Researcher: The target is a death-on-curing protein from Pseudomonadota: MPRDYLTVADVLGMHIVLMQRYGGAGGVRDPGALEAALFRPQTGYYADIIAEAAALLESLAINHPFVDGNKRIAFAAADVFLRINGWCLKRPSMVIHKEMLQLFETGTFDIAHIEPWLREFAMTQE

The starting antibody Fv is: VH: QVQLQESGPGLVKPSQTLSLTCTVSAYSISSIYRWNWIRQHPGKGLEWIGYIFLVGYTNYNPSLKSRVTISRDTSKNQFSLKLSSVTAADTAVYYCARGGRRRWFDSWGQGTTLTVSS VL: DIQMTQSPSSLSASVGDRVTITCRASQNINNYLAWYQQKPGKVPKPLIYSASSLYSGVPSRFSGSGSGTDFTLTISSLQPEDVATYFCHQGYGGTSTFGAGTKLELK

Folding the sequences together gives this model.
Amino acid sequence: MPRDYLTVADVLGMHIVLMQRYGGAGGVRDPGALEAALFRPQTGYYADIIAEAAALLESLAINHPFVDGNKRIAFAAADVFLRINGWCLKRPSMVIHKEMLQLFETGTFDIAHIEPWLREFAMTQE
Amino acid sequence: QVQLQESGPGLVKPSQTLSLTCTVSAYSISSIYRWNWIRQHPGKGLEWIGYIFLVGYTNYNPSLKSRVTISRDTSKNQFSLKLSSVTAADTAVYYCARGGRRRWFDSWGQGTTLTVSS
Amino acid sequence: DIQMTQSPSSLSASVGDRVTITCRASQNINNYLAWYQQKPGKVPKPLIYSASSLYSGVPSRFSGSGSGTDFTLTISSLQPEDVATYFCHQGYGGTSTFGAGTKLELK
Repeated sequence: MPRDYLTVADVLGMHIVLMQRYGGAGGVRDPGALEAALFRPQTGYYADIIAEAAALLESLAINHPFVDGNKRIAFAAADVFLRINGWCLKRPSMVIHKEMLQLFETGTFDIAHIEPWLREFAMTQE
Repeated sequence: QVQLQESGPGLVKPSQTLSLTCTVSAYSISSIYRWNWIRQHPGKGLEWIGYIFLVGYTNYNPSLKSRVTISRDTSKNQFSLKLSSVTAADTAVYYCARGGRRRWFDSWGQGTTLTVSS
Repeated sequence: DIQMTQSPSSLSASVGDRVTITCRASQNINNYLAWYQQKPGKVPKPLIYSASSLYSGVPSRFSGSGSGTDFTLTISSLQPEDVATYFCHQGYGGTSTFGAGTKLELK
């Protein structure tokens, strides 16, 4: 099955809903950073879908393509990307959020730490 | 096998809001599939209107975006289209469709004709 | 917006003929192209997804080819039940657009 990647239009629609639901300013700060983050998983560099999801998560959170809500959209995009490709994150969202914040606080929010972290609870849907 | 069925008024006056509902059977609208509205104008081609999926994420055709709202009622397994400020140009057969991977439309409703007439 | 230019707009062919319908995208859409068949008075039905993969139950006389911007639907040996309008569709970029359609009739 060919991989189904998120597009700029998908992520823009998601970001609107997330800002309405959780608050925060709408709008794109850096369109090129958004495009780059969404292309990165598609380069063929990453070994599997979990590595691709980690790259997506890192890039959206670090590149700051939006005015607001970059961490929230980064997680939502990685989660949706996995789900539309037949994977799911088997861990409560509040726990994942707390763990994600710990990666930021400890200066380890990078693909080398994100990828093995996602592998702990990413599973195929059957 | 998933089934989709459109329902709506058939006739709408200019400047009013068109409102259609799609009832989905045998499959949850909260699943990974995108739930689409597509229309076919008389003697013309198909035009994608938009979708809703997962927790309520939406995406719309840019040419219609200012007039379109797609929403859902998960308790009834239904999703709906509202198109405001209609004109005769909005007269069409309206389909709901399930979007699979790469957004191909693998299941279609039977369509409902919507006429905008004074 | 990604424009899909489909040709021809109509054609007539005889049973047994090889039929070719083309679709051109205004930008690279990789293989995010599908083909649909709409028989008179009926709803569209999927034929081909991902440019070349046959949908379940579609006869093997149908084939799709191409990638990038230029795509082709081929019917290797036309049958009477293939009378329909054929639409291409791109799903790239998060929006969907359709070709204007090709009306296929028997000669």

Where is the site?

Modeller: It spans the target's N-terminal loop, from Met1 to Thr7, and helical stretches from Ala9 to Arg21 and Ala76 to Asn85. H: and L: mark the antibody's heavy and light chains, each numbered sequentially. Every structure and outcome here is computed, with no experiment behind it.

Researcher: Consider H:p.Arg101Gln. This CDR-H3 arginine rests against target Met1 and hydrogen-bonds to Asn85 and the Pro2 backbone. Does the substitution raise, lower, or preserve predicted binding?

Modeller: Lowers it sharply, leaving no reliable pose. Glutamine is shorter and uncharged, and may be unable to bridge those residues.

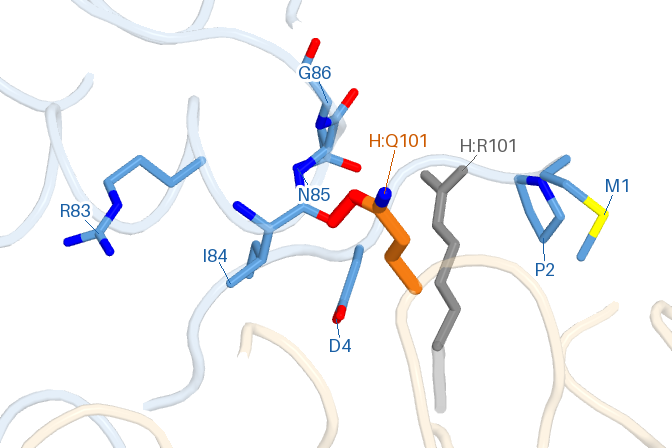
H:p.Arg101Gln near target Met1, Pro2 and Asn85, with the old side chain gray, the new one orange and target residues blue. Dashes in these pictures mark polar contacts in a single prediction; the text goes by what most predictions agree on, which may be fewer bonds.

Researcher: Is H:p.Arg101Tyr, replacing that same arginine, harmful or helpful?

Modeller: Neither; the prediction is roughly neutral, so the parent sequence stays. Tyrosine keeps the Met1 contact but loses the hydrogen bonds, and H:Arg34 loses its salt bridge to target Asp4. Perhaps the ring's packing compensates.

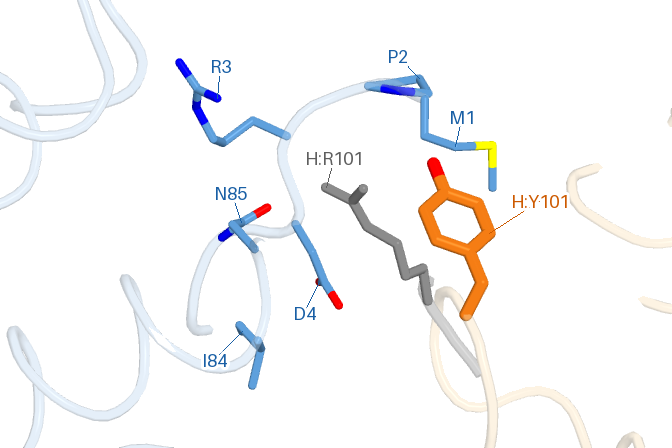
H:p.Arg101Tyr near target Met1, Pro2 and Asn85.

Researcher: In CDR-H1, H:Arg34 forms salt bridges with target Asp4 and Asp10. What's the effect of H:p.Arg34Ser?

Modeller: Negative, strongly so in the prediction. No convincing complex emerges, probably because serine has neither the charge nor the reach to pair with those aspartates.

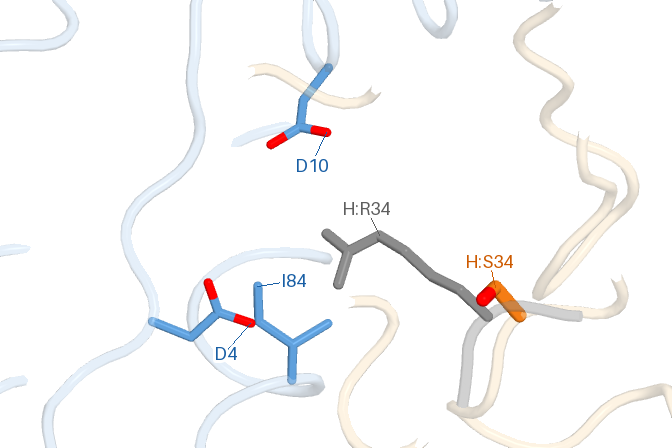
H:p.Arg34Ser near target Asp4 and Asp10.

Researcher: H:Leu54, in CDR-H2, packs against target Val80. Before I order H:p.Leu54Gln, does it hurt binding?

Modeller: Yes, predicted binding suffers, and the pose becomes uncertain. A polar amide is likely a poor partner for valine's hydrocarbon surface.

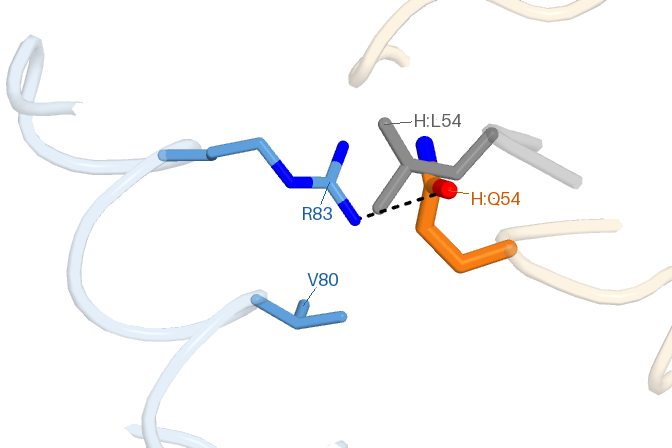
H:p.Leu54Gln near target Val80 and Arg83.

Researcher: Consider H:p.Leu54Val at that Val80 contact. Does it raise, lower, or preserve predicted binding?

Modeller: Lowers it, again without a dependable pose. Valine is hydrophobic but shorter than leucine, which suggests that reach matters too.

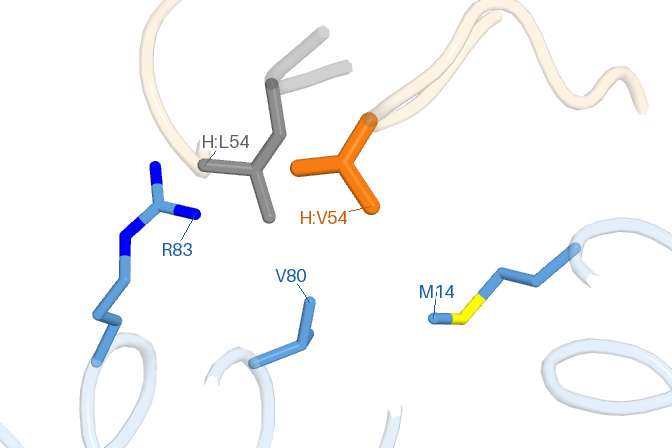
H:p.Leu54Val near target Met14, Val80 and Arg83.

Researcher: H:Tyr57, also in CDR-H2, lies against target Met14, Val17 and Val80. Is H:p.Tyr57Leu harmful or helpful?

Modeller: Very harmful in the model, which cannot settle on a complex. Leucine presumably cannot cover this hydrophobic patch between helices as the broad ring does.

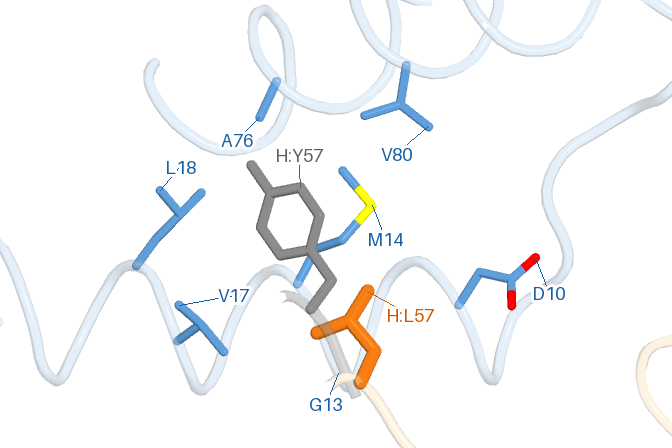
H:p.Tyr57Leu near target Met14, Val17 and Val80.

Researcher: Back at the leucine touching target Val80, what's the predicted effect of H:p.Leu54Phe?

Modeller: Neutral, so it isn't kept. Phenylalanine packs against target Val80 and Arg83, H:Ile32 gains Ile84, and H:Tyr57 packs and hydrogen-bonds with Asp10. However, H:Tyr57 loses Val17, and H:Val55 loses its hydrogen bond to Arg21. The gains and losses appear to cancel.

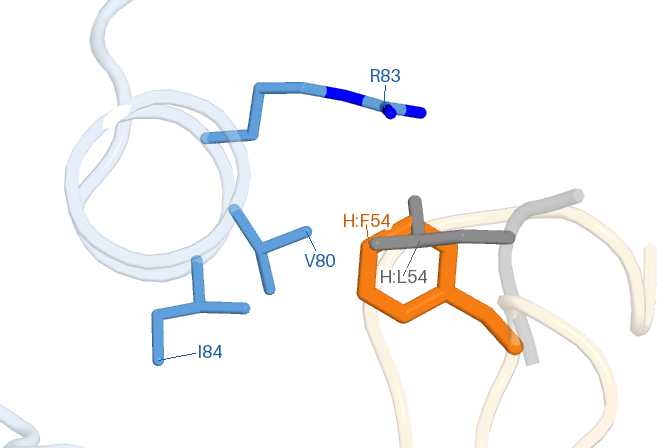
H:p.Leu54Phe near target Val80, Arg83 and Ile84.

Researcher: L:Tyr32, in CDR-L1, only grazes target Arg3 and Tyr5. Before I order L:p.Tyr32Phe, does it hurt binding?

Modeller: Yes, predicted binding drops, and the placement is unreliable. Only a hydroxyl is removed, and such faint contacts don't explain the loss.

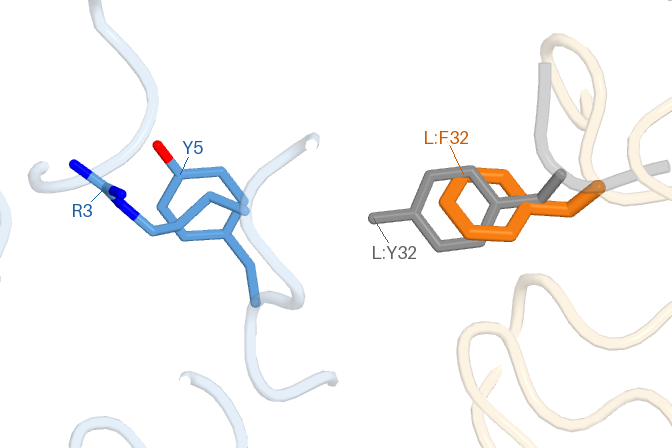
L:p.Tyr32Phe near target Arg3 and Tyr5.

Researcher: Consider H:p.Val55Thr. This CDR-H2 valine makes a backbone hydrogen bond with target Arg21. Does the substitution raise, lower, or preserve predicted binding?

Modeller: Lowers it greatly, with no trustworthy pose. Threonine has the same backbone and a similar shape, so that bond offers no clear explanation. The position may need a nonpolar side chain.

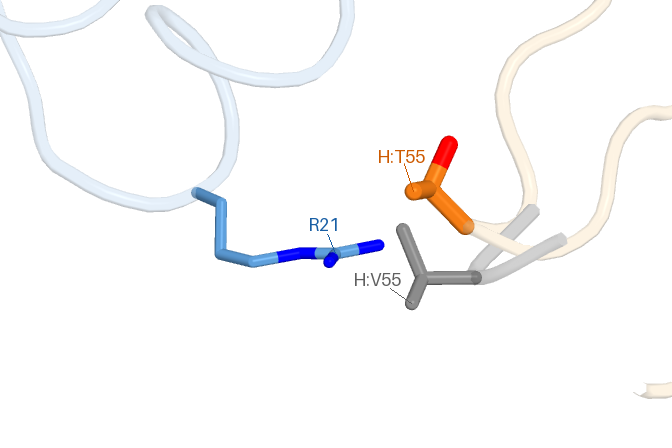
H:p.Val55Thr, overlaid on the parent's pose, near target Arg21.

Researcher: H:Arg103, in CDR-H3, forms salt bridges with target Asp4 and Asp10. Is H:p.Arg103Lys harmful or helpful?

Modeller: Predicted to be very harmful, with no credible complex. The charge survives, so what matters is probably arginine's longer reach or its flat guanidinium group, which donates hydrogen bonds in several directions.

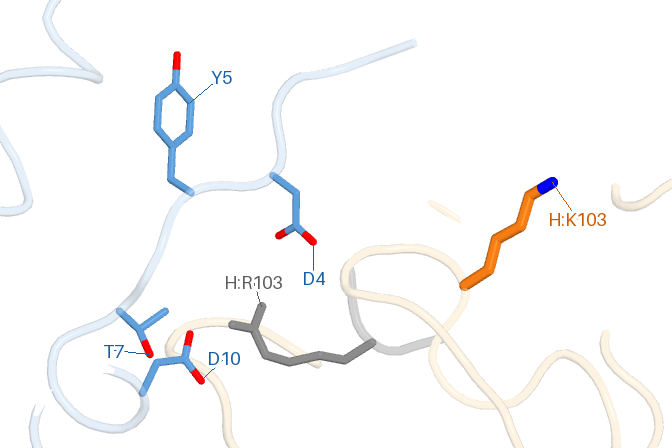
H:p.Arg103Lys, overlaid on the parent's pose, near target Asp4, Tyr5, Thr7 and Asp10.

Researcher: What's the effect of H:p.Leu54Ser, again replacing the leucine against target Val80?

Modeller: Strongly negative in the prediction, and the pose is unresolved. Serine is both small and polar, combining the likely drawbacks of valine and glutamine. Of the replacements, only large, hydrophobic phenylalanine holds up.

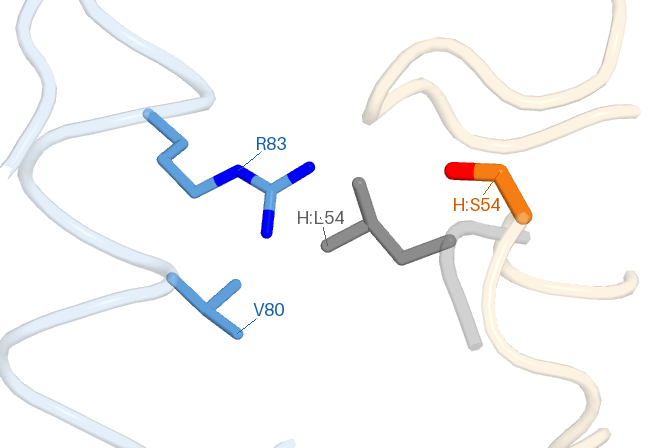
H:p.Leu54Ser near target Val80 and Arg83.

Researcher: L:Gly93, in CDR-L3, just brushes target Thr7 and Ala9. Before I order L:p.Gly93Asp, does it hurt binding?

Modeller: No, it's predicted to help, and this candidate becomes the parent sequence. Aspartate touches the same residues just as lightly, so the contacts don't account for the gain. Replacing a flexible glycine might steady the loop.

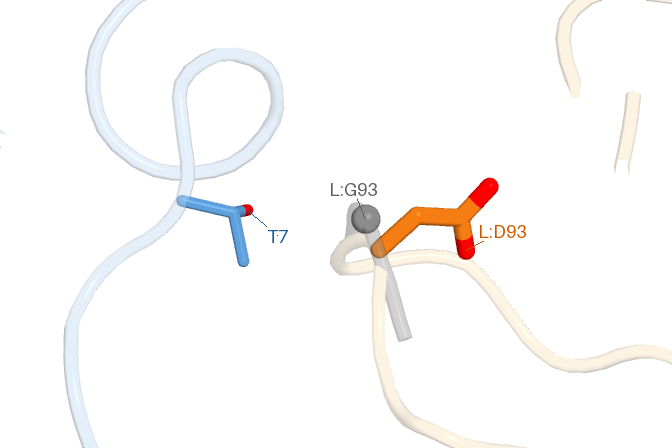
L:p.Gly93Asp near target Thr7.

Researcher: Consider H:p.Arg34Lys. In the new parent sequence, this arginine's only salt bridge is to target Asp4. Does the substitution raise, lower, or preserve predicted binding?

Modeller: Raises it, and it carries forward. Lysine pairs with target Asp10 instead. H:Arg103 gains a hydrogen bond to the Tyr5 backbone, and H:Arg72 no longer sits close to the like-charged Arg21, although H:Arg101 loses packing and a backbone hydrogen bond with Asn85. Given the serine result, positive charge seems necessary here, and lysine may simply fit better.

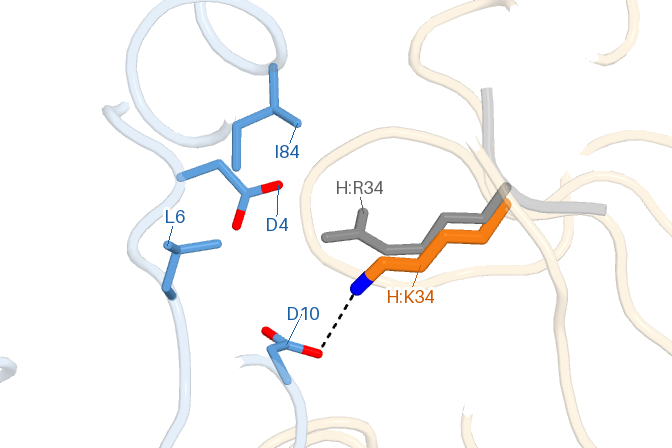
H:p.Arg34Lys near target Asp4 and Asp10.

Researcher: H:Arg101 now packs against target Met1 and hydrogen-bonds to the Pro2 backbone. Is H:p.Arg101Tyr harmful or helpful in this parent sequence?

Modeller: Very harmful by prediction, with no well-defined pose, although it is neutral in the starting sequence. Tolerance for tyrosine apparently depends on the background, but this doesn't separate the influence of L:Asp93 from that of H:Lys34.

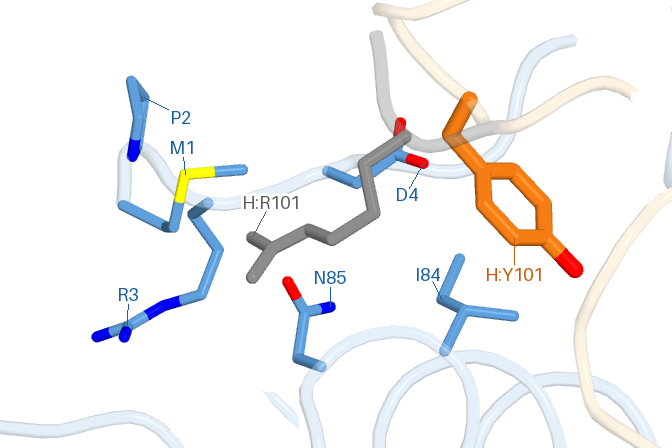
H:p.Arg101Tyr, overlaid on the parent's pose, near target Met1, Pro2 and Asn85.

Researcher: Next door, H:Arg102 now makes only glancing contact with target Pro2, Arg3 and Asp4. What's the predicted effect of H:p.Arg102Leu?

Modeller: Positive, and it joins the parent sequence. Leucine packs against target Pro2 and Asp4, while H:Arg101 gains a hydrogen bond to the Ile84 backbone. A nonpolar side chain plausibly suits the proline ring better than a loosely engaged charge does.

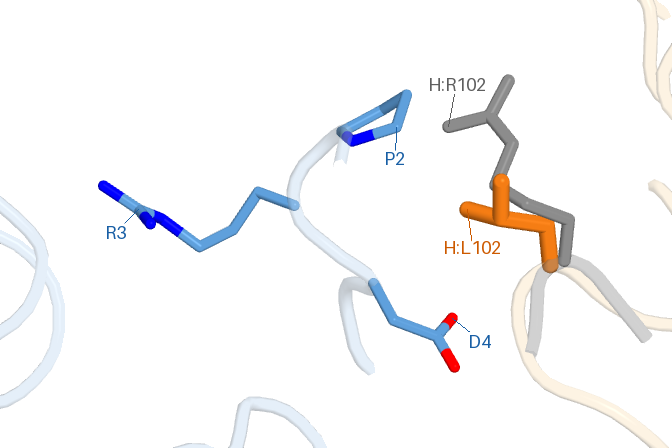
H:p.Arg102Leu near target Pro2, Arg3 and Asp4.

Researcher: H:Asn59, in CDR-H2, sits against target Ala9. Before I order H:p.Asn59Gln, does it hurt binding?

Modeller: No, predicted binding improves, and the substitution is kept. Glutamine retains the packing and adds a hydrogen bond to the Ala9 backbone, probably because its extra methylene brings the amide within reach.

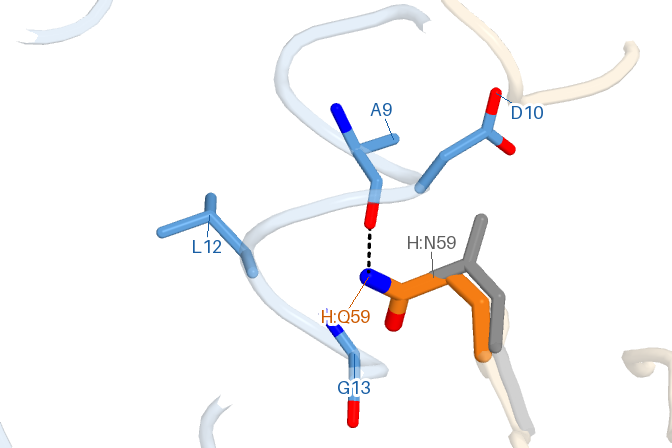
H:p.Asn59Gln near target Ala9, Asp10 and Gly13.

Researcher: Which candidate is best overall?

Modeller: The one carrying L:p.Gly93Asp + H:p.Arg34Lys + H:p.Arg102Leu + H:p.Asn59Gln. Its predicted interface is confident and far better than the starting one.

Its sequence is: VH: QVQLQESGPGLVKPSQTLSLTCTVSAYSISSIYKWNWIRQHPGKGLEWIGYIFLVGYTQYNPSLKSRVTISRDTSKNQFSLKLSSVTAADTAVYYCARGGRLRWFDSWGQGTTLTVSS VL: DIQMTQSPSSLSASVGDRVTITCRASQNINNYLAWYQQKPGKVPKPLIYSASSLYSGVPSRFSGSGSGTDFTLTISSLQPEDVATYFCHQGYDGTSTFGAGTKLELK

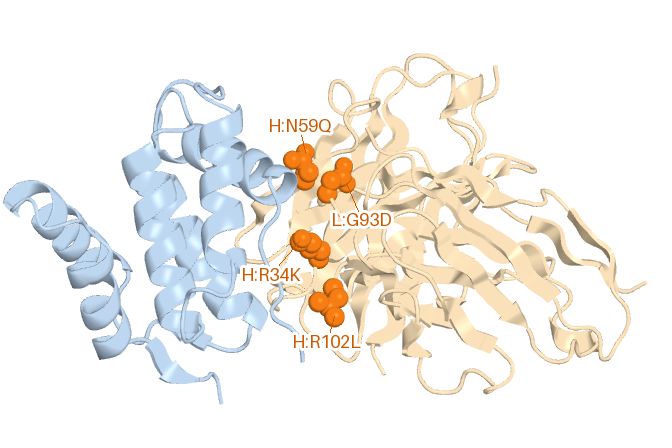
The whole final complex, with the target pale blue, the binder pale orange and side chains that differ from the start as orange spheres.

Researcher: So what does this target want from a binder?

Modeller: The predictions favor hydrophobic cover over its helices. H:Tyr57 spans target Met14, Val17, Leu18 and Val80, while H:Phe53 and a large nonpolar residue at H:54 also meet Val80. H:Ile32 lies against Arg83 and Ile84, and H:Val55 makes the backbone hydrogen bond with Arg21.

Around the target's acidic residues and N-terminal loop, they favor particular polar side chains. H:Lys34 and H:Tyr51 engage Asp10, and H:Gln59 reaches the Ala9 backbone. H:Arg103 ends up against Thr7 and the Tyr5 backbone, and H:Arg101 links Met1 and Pro2 to Ile84 and Asn85. Beside Pro2, leucine is preferred to arginine at H:102. The light chain does better with Asp93 and Tyr32, for unclear reasons.

The predictions argue against small or polar residues at H:54, leucine at H:57, losing the charge at H:34, and replacing H:Arg101. Even conservative substitutions need caution: lysine helps at H:34 but is costly at H:103, as is threonine at H:55.